A phenylalanine, set in a helix between an aspartate and a nearby histidine, marks the site studied here on 4-carboxymuconolactone decarboxylase from Bacillota. The binder was a nanobody, numbered sequentially along its chain. All structures and verdicts below came from prediction, and none from experiment.

Target sequence: MANGRYEQGLKVLKELNGSEDFPPLEAIRSFYPAFADFIVSNGFADVYTRPGLDVKQRELVTLSSLITQGAADQLDFHIHAALNVGLSPTEIVELVLHCSAYVGFPKAIAALGVVMRIFKERGVQI

Starting nanobody: EVQLVESGGGLVQTGDSLRLSCAASGSDIGDLWTAWFRQAPGKQRELVARVNPKGEIKYADFAKVRFTISRDTAKQTVYLQMSSLRPEDTAVYYCAVWKGWSRYWGQGTQVTVSS

Computed backbone of the complex, before any changes:
């Protein structure tokens, strides 16, 4: 049996984050618990556990949306998550390149900057 | 952009102590969650210890007795004091910070504990 929406969301977060410990969520929970509950239950559990798209496909959709928004902090988290769930470095760079045709080079280059930093930190080679 | 440089690793014997240092630049670590992680060959990185901006500390179970995290905000440095080292502590040790939802890592420092 499922352990509830919240516990399902924590499992998704652990898969995306690569560990159980996620200080940014702790900071939000300390400030306003209901907001943290909503992030976990809605953002991770309700959406990411649906059939129809697997987690790698969902990360591609999420990354595309974040690149369009220019949400660099969320992009940082989800580039790590993409690697953790098995997207290749090439697939991630190709996603950014693809997005340039739809969002323009300023946002694509900003996103590429985040990708380059994370790849350096993780020792990823293309 | 936050940059982190670890130092203080090396080859030591079982029972020895080491102090690791992590020099930070580009942001004030007093405002950030800071942590030490380690990664043994063929394993995933695992938390060793972390400290939040309020100074509250969390240790992994294996580290609670033998390791101490601290920081010196004047020097912008995070420390990991390791004592009673064992061969299973052999790993690359990484300093990490979170700024918002972004995480930043150093390049790591190798600790090797021989029998």
């Amino acid at each position: 049996m499922a352990n509830g929406r919240y516990e399902q969301g924590l499992k998704v977060l652990k898969e995306l984050n690569g560990s159980e410990d996620f200080p940014p969520l702790e900071a939000i929970r300390s400030f306003y618990p209901a907001f943290a509950d909503f992030i976990v239950s809605n953002g991770f559990a309700d959406v990411y556990t649906r059939p129809g798209l697997d987690v790698k496909q969902r990360e591609l959709v999420t990354l595309s949306s974040l690149i369009t928004q220019g949400a660099a902090d969320q992009l940082d988290f989800h580039i790590h998550a993409a690697l953790n769930v098995g997207l290749s470095p090439t697939e991630i760079v190709e996603l950014v390149l693809h997005c340039s045709a739809y969002v323009g080079f300023p946002k694509a280059i900003a996103a590429l900057g985040v990708v380059m930093r994370i790849f350096k930190e993780r020792g990823v080679q293309i | 952009e936050v940059q982190l440089v670890e130092s203080g690793g090396g080859l030591v014997q079982t029972g020895d102590s080491l102090r690791l240092s992590c020099a930070a630049s580009g942001s004030d670590i007093g405002d950030l969650w800071t942590a030490w992680f380690r990664q043994a060959p063929g394993k995933q990185r695992e938390l060793v210890a972390r400290v939040n901006p309020k100074g509250e500390i969390k240790y992994a179970d294996f580290a609670k007795v033998r390791f101490t995290i601290s920081r010196d905000t004047a020097k912008q440095t995070v420390y990991l004091q390791m004592s009673s080292l064992r061969p299973e502590d052999t790993a690359v040790y990484y300093c990490a910070v979170w700024k918002g939802w972004s995480r930043y890592w150093g390049q790591g420092t190798q600790v090797t504990v021989s029998s």

That phenylalanine is the target's Phe77. The starting nanobody reached it with its CDR3 loop, while CDR1 and CDR2 faced the target's stretch from Asp21 to Glu26. Each design was made from the best one so far, called the template, and compared with it.

## Design 1: position 33

The first edit put tyrosine in place of Trp33, a CDR1 residue that lay against the target's Pro23 and Glu26. It was predicted to be harmless, with no real gain, and the template stayed. Tyrosine still covered Pro23 and touched Ala27 instead of Glu26. A smaller aromatic ring apparently served as well against the proline.

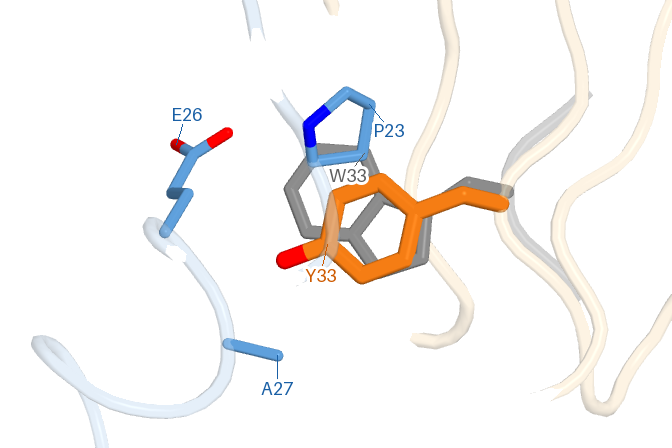
Tyrosine in place of Trp33, with the old side chain gray, the new one orange and the target's Pro23, Glu26 and Ala27 blue. Throughout, dashed lines are the polar contacts of just the one model drawn; the description keeps to bonds found in a majority of the models.

## Design 2: positions 50 and 102

Aspartate went in place of Arg50 in CDR2, and asparagine in place of Ser102 in CDR3. The arginine had formed salt bridges with the target's Asp21 and Glu26, while the serine had hydrogen-bonded to its Asp73 and rested on Asp76.

This design came out far behind in the prediction, with no reliable placement on the target. A negative charge facing acidic residues was a plausible cause, though the asparagine may have contributed.

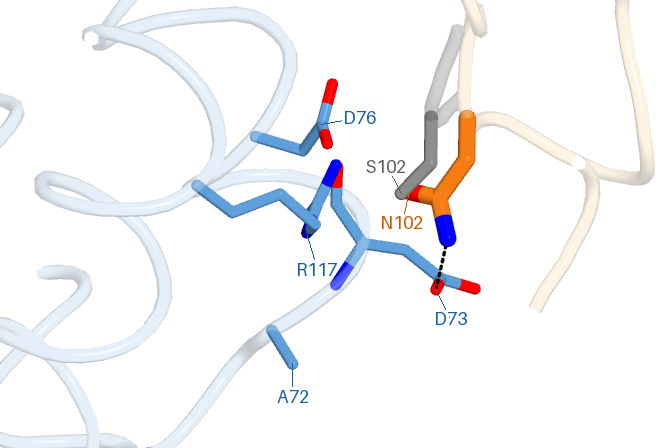
Asparagine in place of Ser102, near the target's Ala72, Asp73, Asp76 and Arg117.

## Design 3: positions 33 and 98

Here glutamate stood in place of Trp33, and isoleucine in place of Trp98 in CDR3. Both tryptophans had touched the target's Pro23, with Trp33 also reaching Glu26 and Trp98 reaching Pro24.

The pair was expected to reduce affinity sharply, and no convincing complex emerged. Aromatic faces stack well on proline rings, and both were gone. The new glutamate might also have repelled the target's Glu26, but the effects could not be separated.

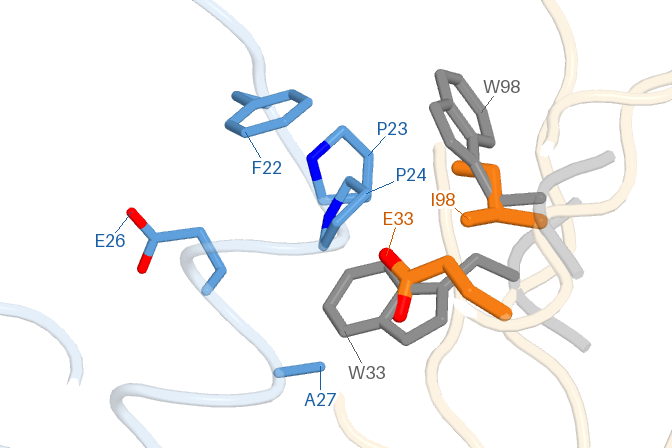
Isoleucine in place of Trp98 and glutamate in place of Trp33, beside the target's Pro23, Pro24 and Glu26.

## Design 4: positions 33 and 102

Tyrosine in place of Trp33 returned, now with alanine in place of Ser102. The tryptophan had rested on the target's Pro23 and Glu26, and the serine had met Asp73 and Asp76, hydrogen-bonding to the former.

The design outperformed the template in silico, and both edits were carried forward. Tyr33 touched the target's Pro23, Glu26 and Ala27 and hydrogen-bonded to Glu26. Ala102 nestled against both aspartates, and the binder's Trp101 traded packing on the target's Asp73 for Phe44. Since tyrosine alone had been neutral, the gain probably came from alanine or the combination, perhaps by letting Trp101 settle better.

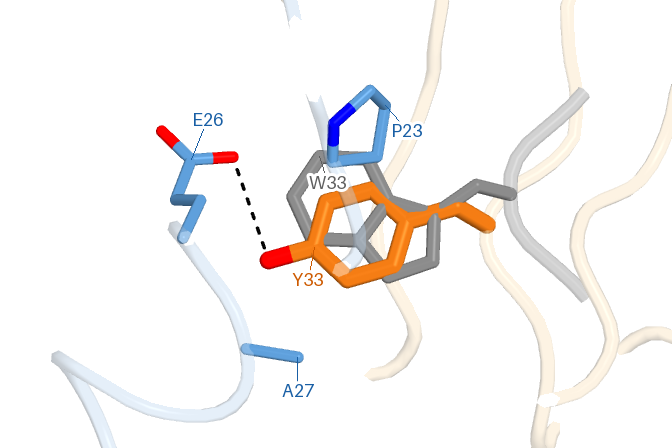
Tyrosine in place of Trp33, against the target's Pro23, Glu26 and Ala27.

## Design 5: position 102

Next came valine in place of Ala102, whose methyl group sat against the target's Asp73 and Asp76. The edit was predicted to be harmful.

Valine touched the same aspartates, but its neighbours suffered. The binder's Trp101 left the target's Phe44, Arg103 lost its backbone hydrogen bond to Asp76, and Tyr104 left Arg117. The branched side chain seemed to push CDR3 out of place.

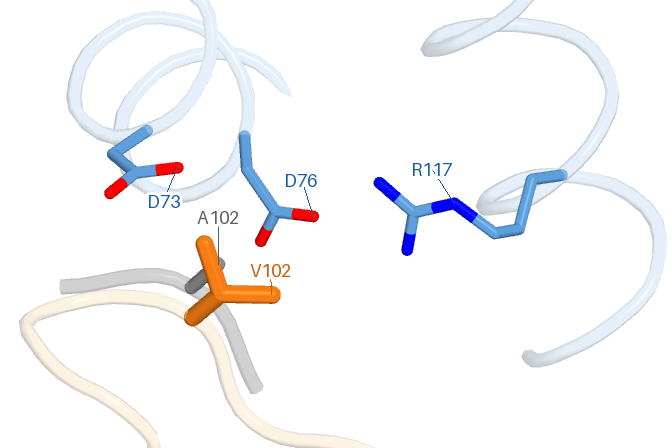
Valine in place of Ala102, near the target's Asp73, Asp76 and Arg117.

## Design 6: position 101

This design carried tyrosine in place of Trp101. That CDR3 tryptophan occupied a largely hydrophobic pocket lined by the target's Phe22, Pro24, Ile28, Ile39, Phe44, Gln74 and Phe77, and made a backbone hydrogen bond to Asp73.

It underperformed severely in silico, and its position on the target became uncertain. Tyrosine probably filled too little of the pocket, while bringing a hydroxyl into greasy surroundings.

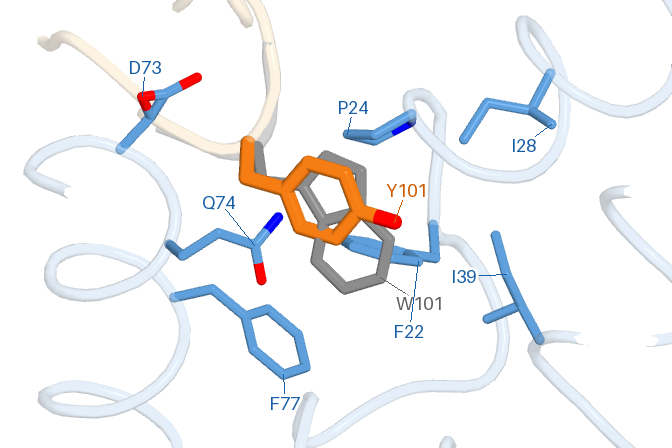
Tyrosine in place of Trp101, among target residues including Phe22, Ile28, Ile39 and Phe77.

## Design 7: positions 101 and 102

Glutamine was put in place of Trp101, the pocket residue, and tyrosine in place of Ala102, which touched the target's Asp73 and Asp76.

The prediction left this design far behind, without a trustworthy binding mode. Either edit could have been responsible: glutamine offered little hydrophobic surface, and tyrosine added bulk where even valine had seemed too large.

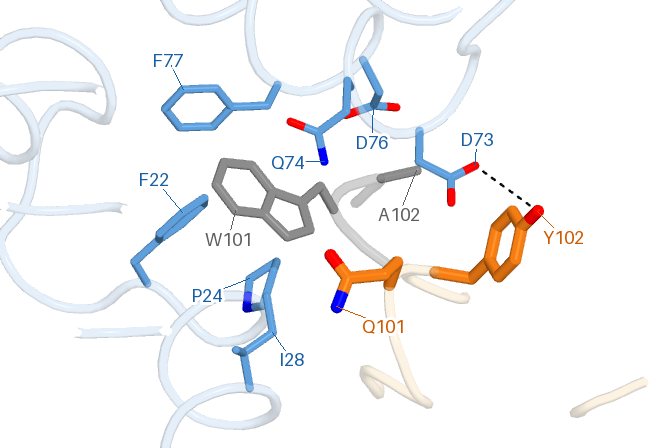
Glutamine in place of Trp101 and tyrosine in place of Ala102, near the target's Phe22, Asp73, Asp76 and Phe77.

## Design 8: position 103

The edit was tyrosine in place of Arg103, a CDR3 residue that in the template held the target's Asp76 through a backbone hydrogen bond. It was expected to reduce affinity.

The nanobody shifted, and Tyr103 lay against the target's Asp21 and Pro23, hydrogen-bonding to Asp21. Other contacts formed too, but the binder's Tyr33 left Glu26, and Trp101 withdrew from the target's Ile28 and Ile39. The new contacts apparently did not repay a looser fit in the pocket.

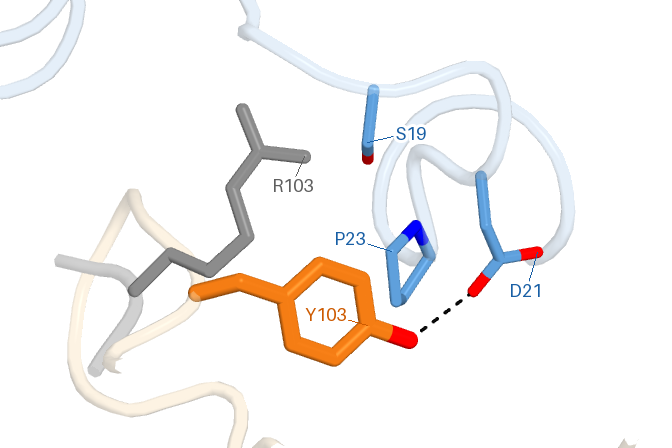
Tyrosine in place of Arg103, with the old binder laid onto the new pose, near the target's Ser19, Asp21 and Pro23.

## Design 9: positions 102 and 103

Valine in place of Ala102 was combined with tyrosine in place of Arg103. The alanine had touched the target's Asp73 and Asp76, and the arginine's backbone had bonded to Asp76.

Together they came out behind in the prediction, as each had alone. The nanobody moved again, bringing Val102 to the target's His80 and Tyr103 to Asp21 and Pro23. The binder's Lys58 gained a salt bridge with Glu26, but Trp101 lost the target's Ile28, Ile39 and Phe44, probably the greater cost.

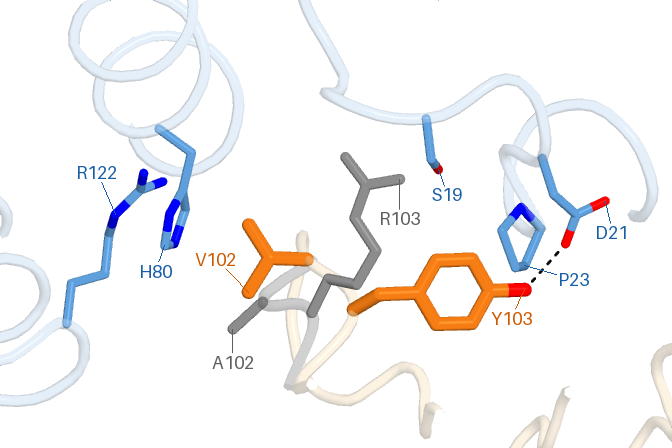
Valine in place of Ala102 and tyrosine in place of Arg103, with the old binder laid onto the new pose, near the target's Asp21, Pro23 and His80.

## Design 10: positions 98 and 102

Isoleucine went in place of Trp98, which covered the target's Pro23 and Pro24, and lysine in place of Ala102, beside its Asp73 and Asp76.

The combination was predicted to be very harmful and yielded no dependable pose. Lysine matched the aspartates in charge but may have lacked room, and losing the tryptophan could equally have explained the result.

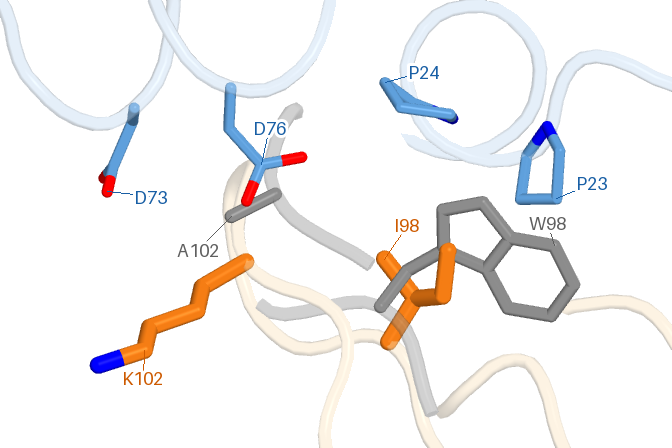
Isoleucine in place of Trp98 and lysine in place of Ala102, beside the target's Pro23, Pro24, Asp73 and Asp76.

## Design 11: position 103

Serine was tried in place of Arg103, whose hold on the target's Asp76 ran through the backbone. The edit was expected to enhance affinity, and this design became the template.

Ser103 kept that bond, added a backbone hydrogen bond to the target's Arg117, and hydrogen-bonded to His80. The binder's Leu47 gained contact with Asp21 and Trp101 with Asp73, although Arg50 lost its salt bridge to Asp21. A short polar side chain likely let the loop lie close against the target's helices.

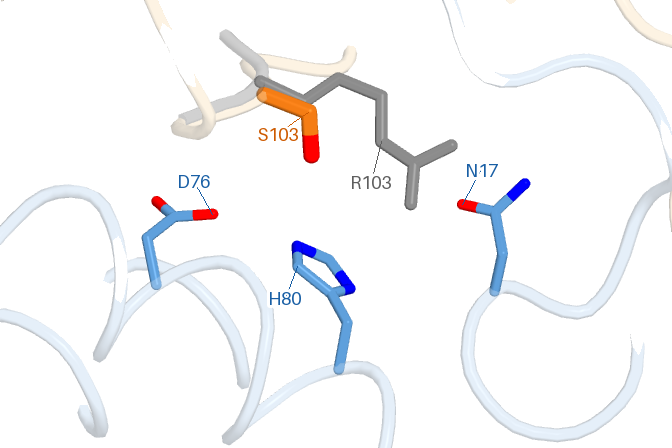
Serine in place of Arg103, near the target's Asn17, Asp76 and His80.

## Design 12: position 104

Glutamine stood in place of Tyr104, the CDR3 residue resting on the target's Arg117. This design underperformed in silico.

Glutamine still touched Arg117, so the contacts did not explain the drop. An aromatic ring may simply have been a better partner for arginine's flat, charged end.

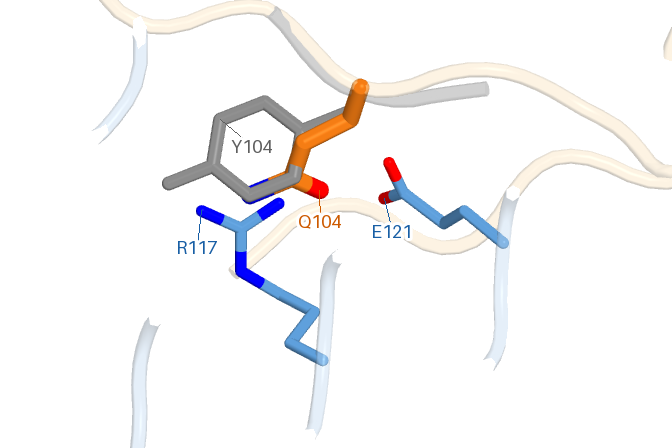
Glutamine in place of Tyr104, near the target's Arg117 and Glu121.

## Design 13: position 103

Phenylalanine was put in place of Ser103, which hydrogen-bonded to the target's His80 and, through its backbone, to Asp76 and Arg117. A large loss of affinity was predicted.

The backbone bonds survived, but the ring merely leaned on His80, and the binder's Trp101 lost the target's Phe44. Added bulk and the missing hydrogen bond may both have mattered, though these changes seemed modest for so large a drop.

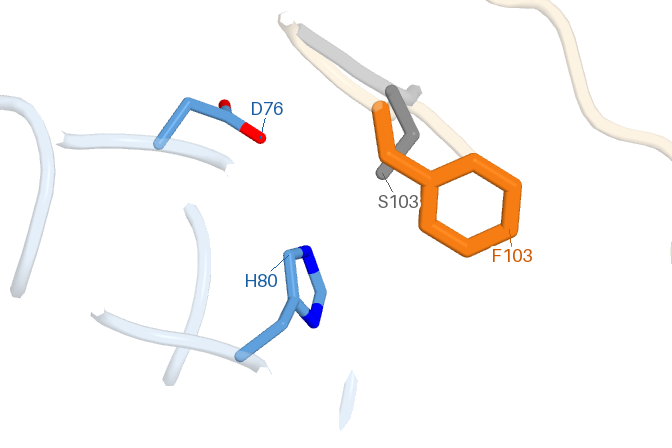
Phenylalanine in place of Ser103, beside the target's Asp76 and His80.

## Design 14: positions 33 and 102

This design had arginine in place of Tyr33, which touched the target's Pro23, Glu26 and Ala27, and aspartate in place of Ala102, next to its Asp73 and Asp76.

It fell far behind in the prediction and could not be placed reliably. An aspartate among aspartates suggested repulsion, but the loss of the ring over Pro23 may also have counted.

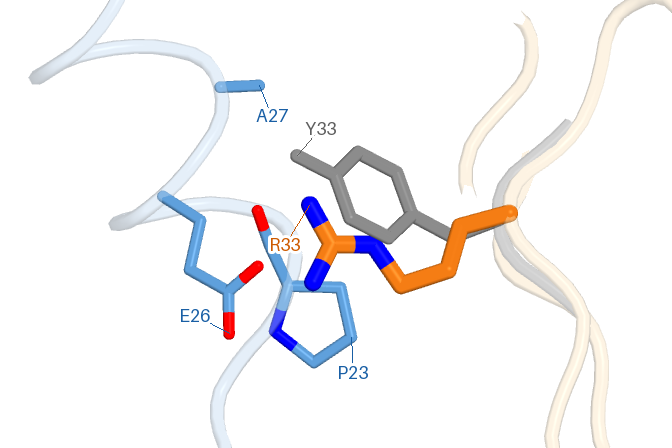
Arginine in place of Tyr33, with the variant laid onto the earlier design's pose, near the target's Pro23, Glu26 and Ala27.

## Design 15: position 103

Lysine went in place of Ser103, the hydrogen-bonding partner of the target's Asp76, His80 and Arg117. The edit was predicted to be harmful.

Lys103 kept only the backbone bond to Asp76. The binder's Arg50 regained its salt bridge with the target's Asp21 and reached Pro23, but framework Trp105 left Glu121. Like arginine, lysine seemed too long for the close fit that serine allowed.

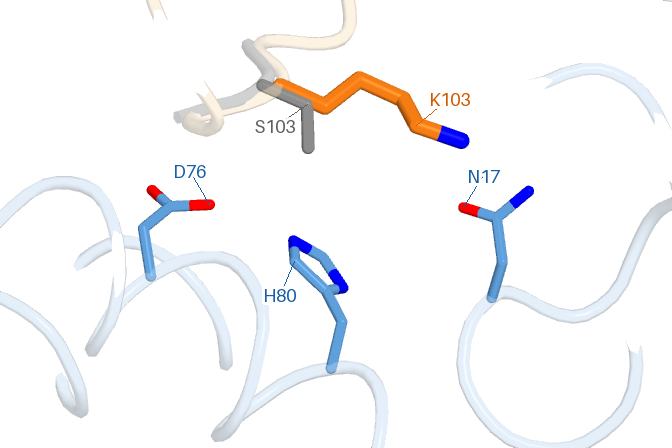
Lysine in place of Ser103, near the target's Asn17, Asp76 and His80.

## Design 16: positions 103 and 104

Tyrosine in place of Ser103 was paired with glutamate in place of Tyr104. The serine had bonded to the target's Asp76, His80 and Arg117, and the old tyrosine had rested on Arg117.

The design underperformed heavily in silico. The nanobody shifted, Tyr103 again turned to the target's Asp21 and Pro23, and Glu104 ended up near the like-charged Glu121. Despite new contacts from the binder's Arg50 and Trp98, its Trp101 lost the target's Ile28, Phe44 and Gln74. Repulsion and a disturbed pocket probably both contributed.

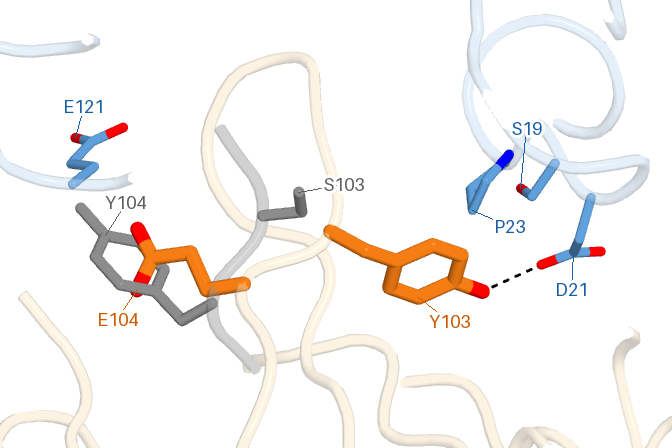
Tyrosine in place of Ser103 and glutamate in place of Tyr104, with the old binder laid onto the new pose, near the target's Asp21, Pro23 and Glu121.

## What the target wants

Design 11 was the best overall, carrying tyrosine in place of Trp33, alanine in place of Ser102 and serine in place of Arg103. It came out far ahead of the starting nanobody in the prediction, and its interface was modelled with moderate confidence.

Final nanobody: EVQLVESGGGLVQTGDSLRLSCAASGSDIGDLYTAWFRQAPGKQRELVARVNPKGEIKYADFAKVRFTISRDTAKQTVYLQMSSLRPEDTAVYYCAVWKGWASYWGQGTQVTVSS

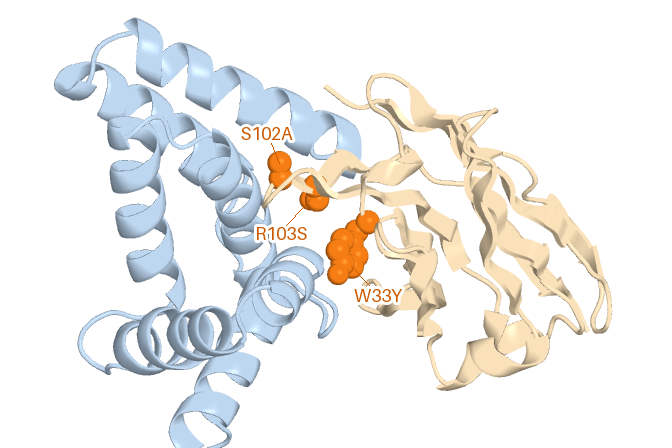
The final complex, with the target pale blue, the binder pale orange and the side chains that differ from the start as orange spheres.

Above all, the predictions favored tryptophan at binder position 101, filling the target's pocket around Phe22, Ile28, Ile39, Phe44 and Phe77. They favored small neighbours for it: alanine at 102 against the target's Asp73 and Asp76, and serine at 103 bonding to His80. Aromatic rings were preferred at 104, against the target's Arg117, and at 33, where tyrosine or tryptophan covered Pro23. Keeping the binder's Trp98 on the prolines and Arg50 toward Glu26 also looked prudent, although neither was edited alone.

The predictions disfavored a smaller residue at 101, bulk at 102 or 103, and new contacts gained by pulling Trp101 from its pocket. Every design that added an acidic side chain to this acid-rich interface also fell far behind, though always alongside another edit.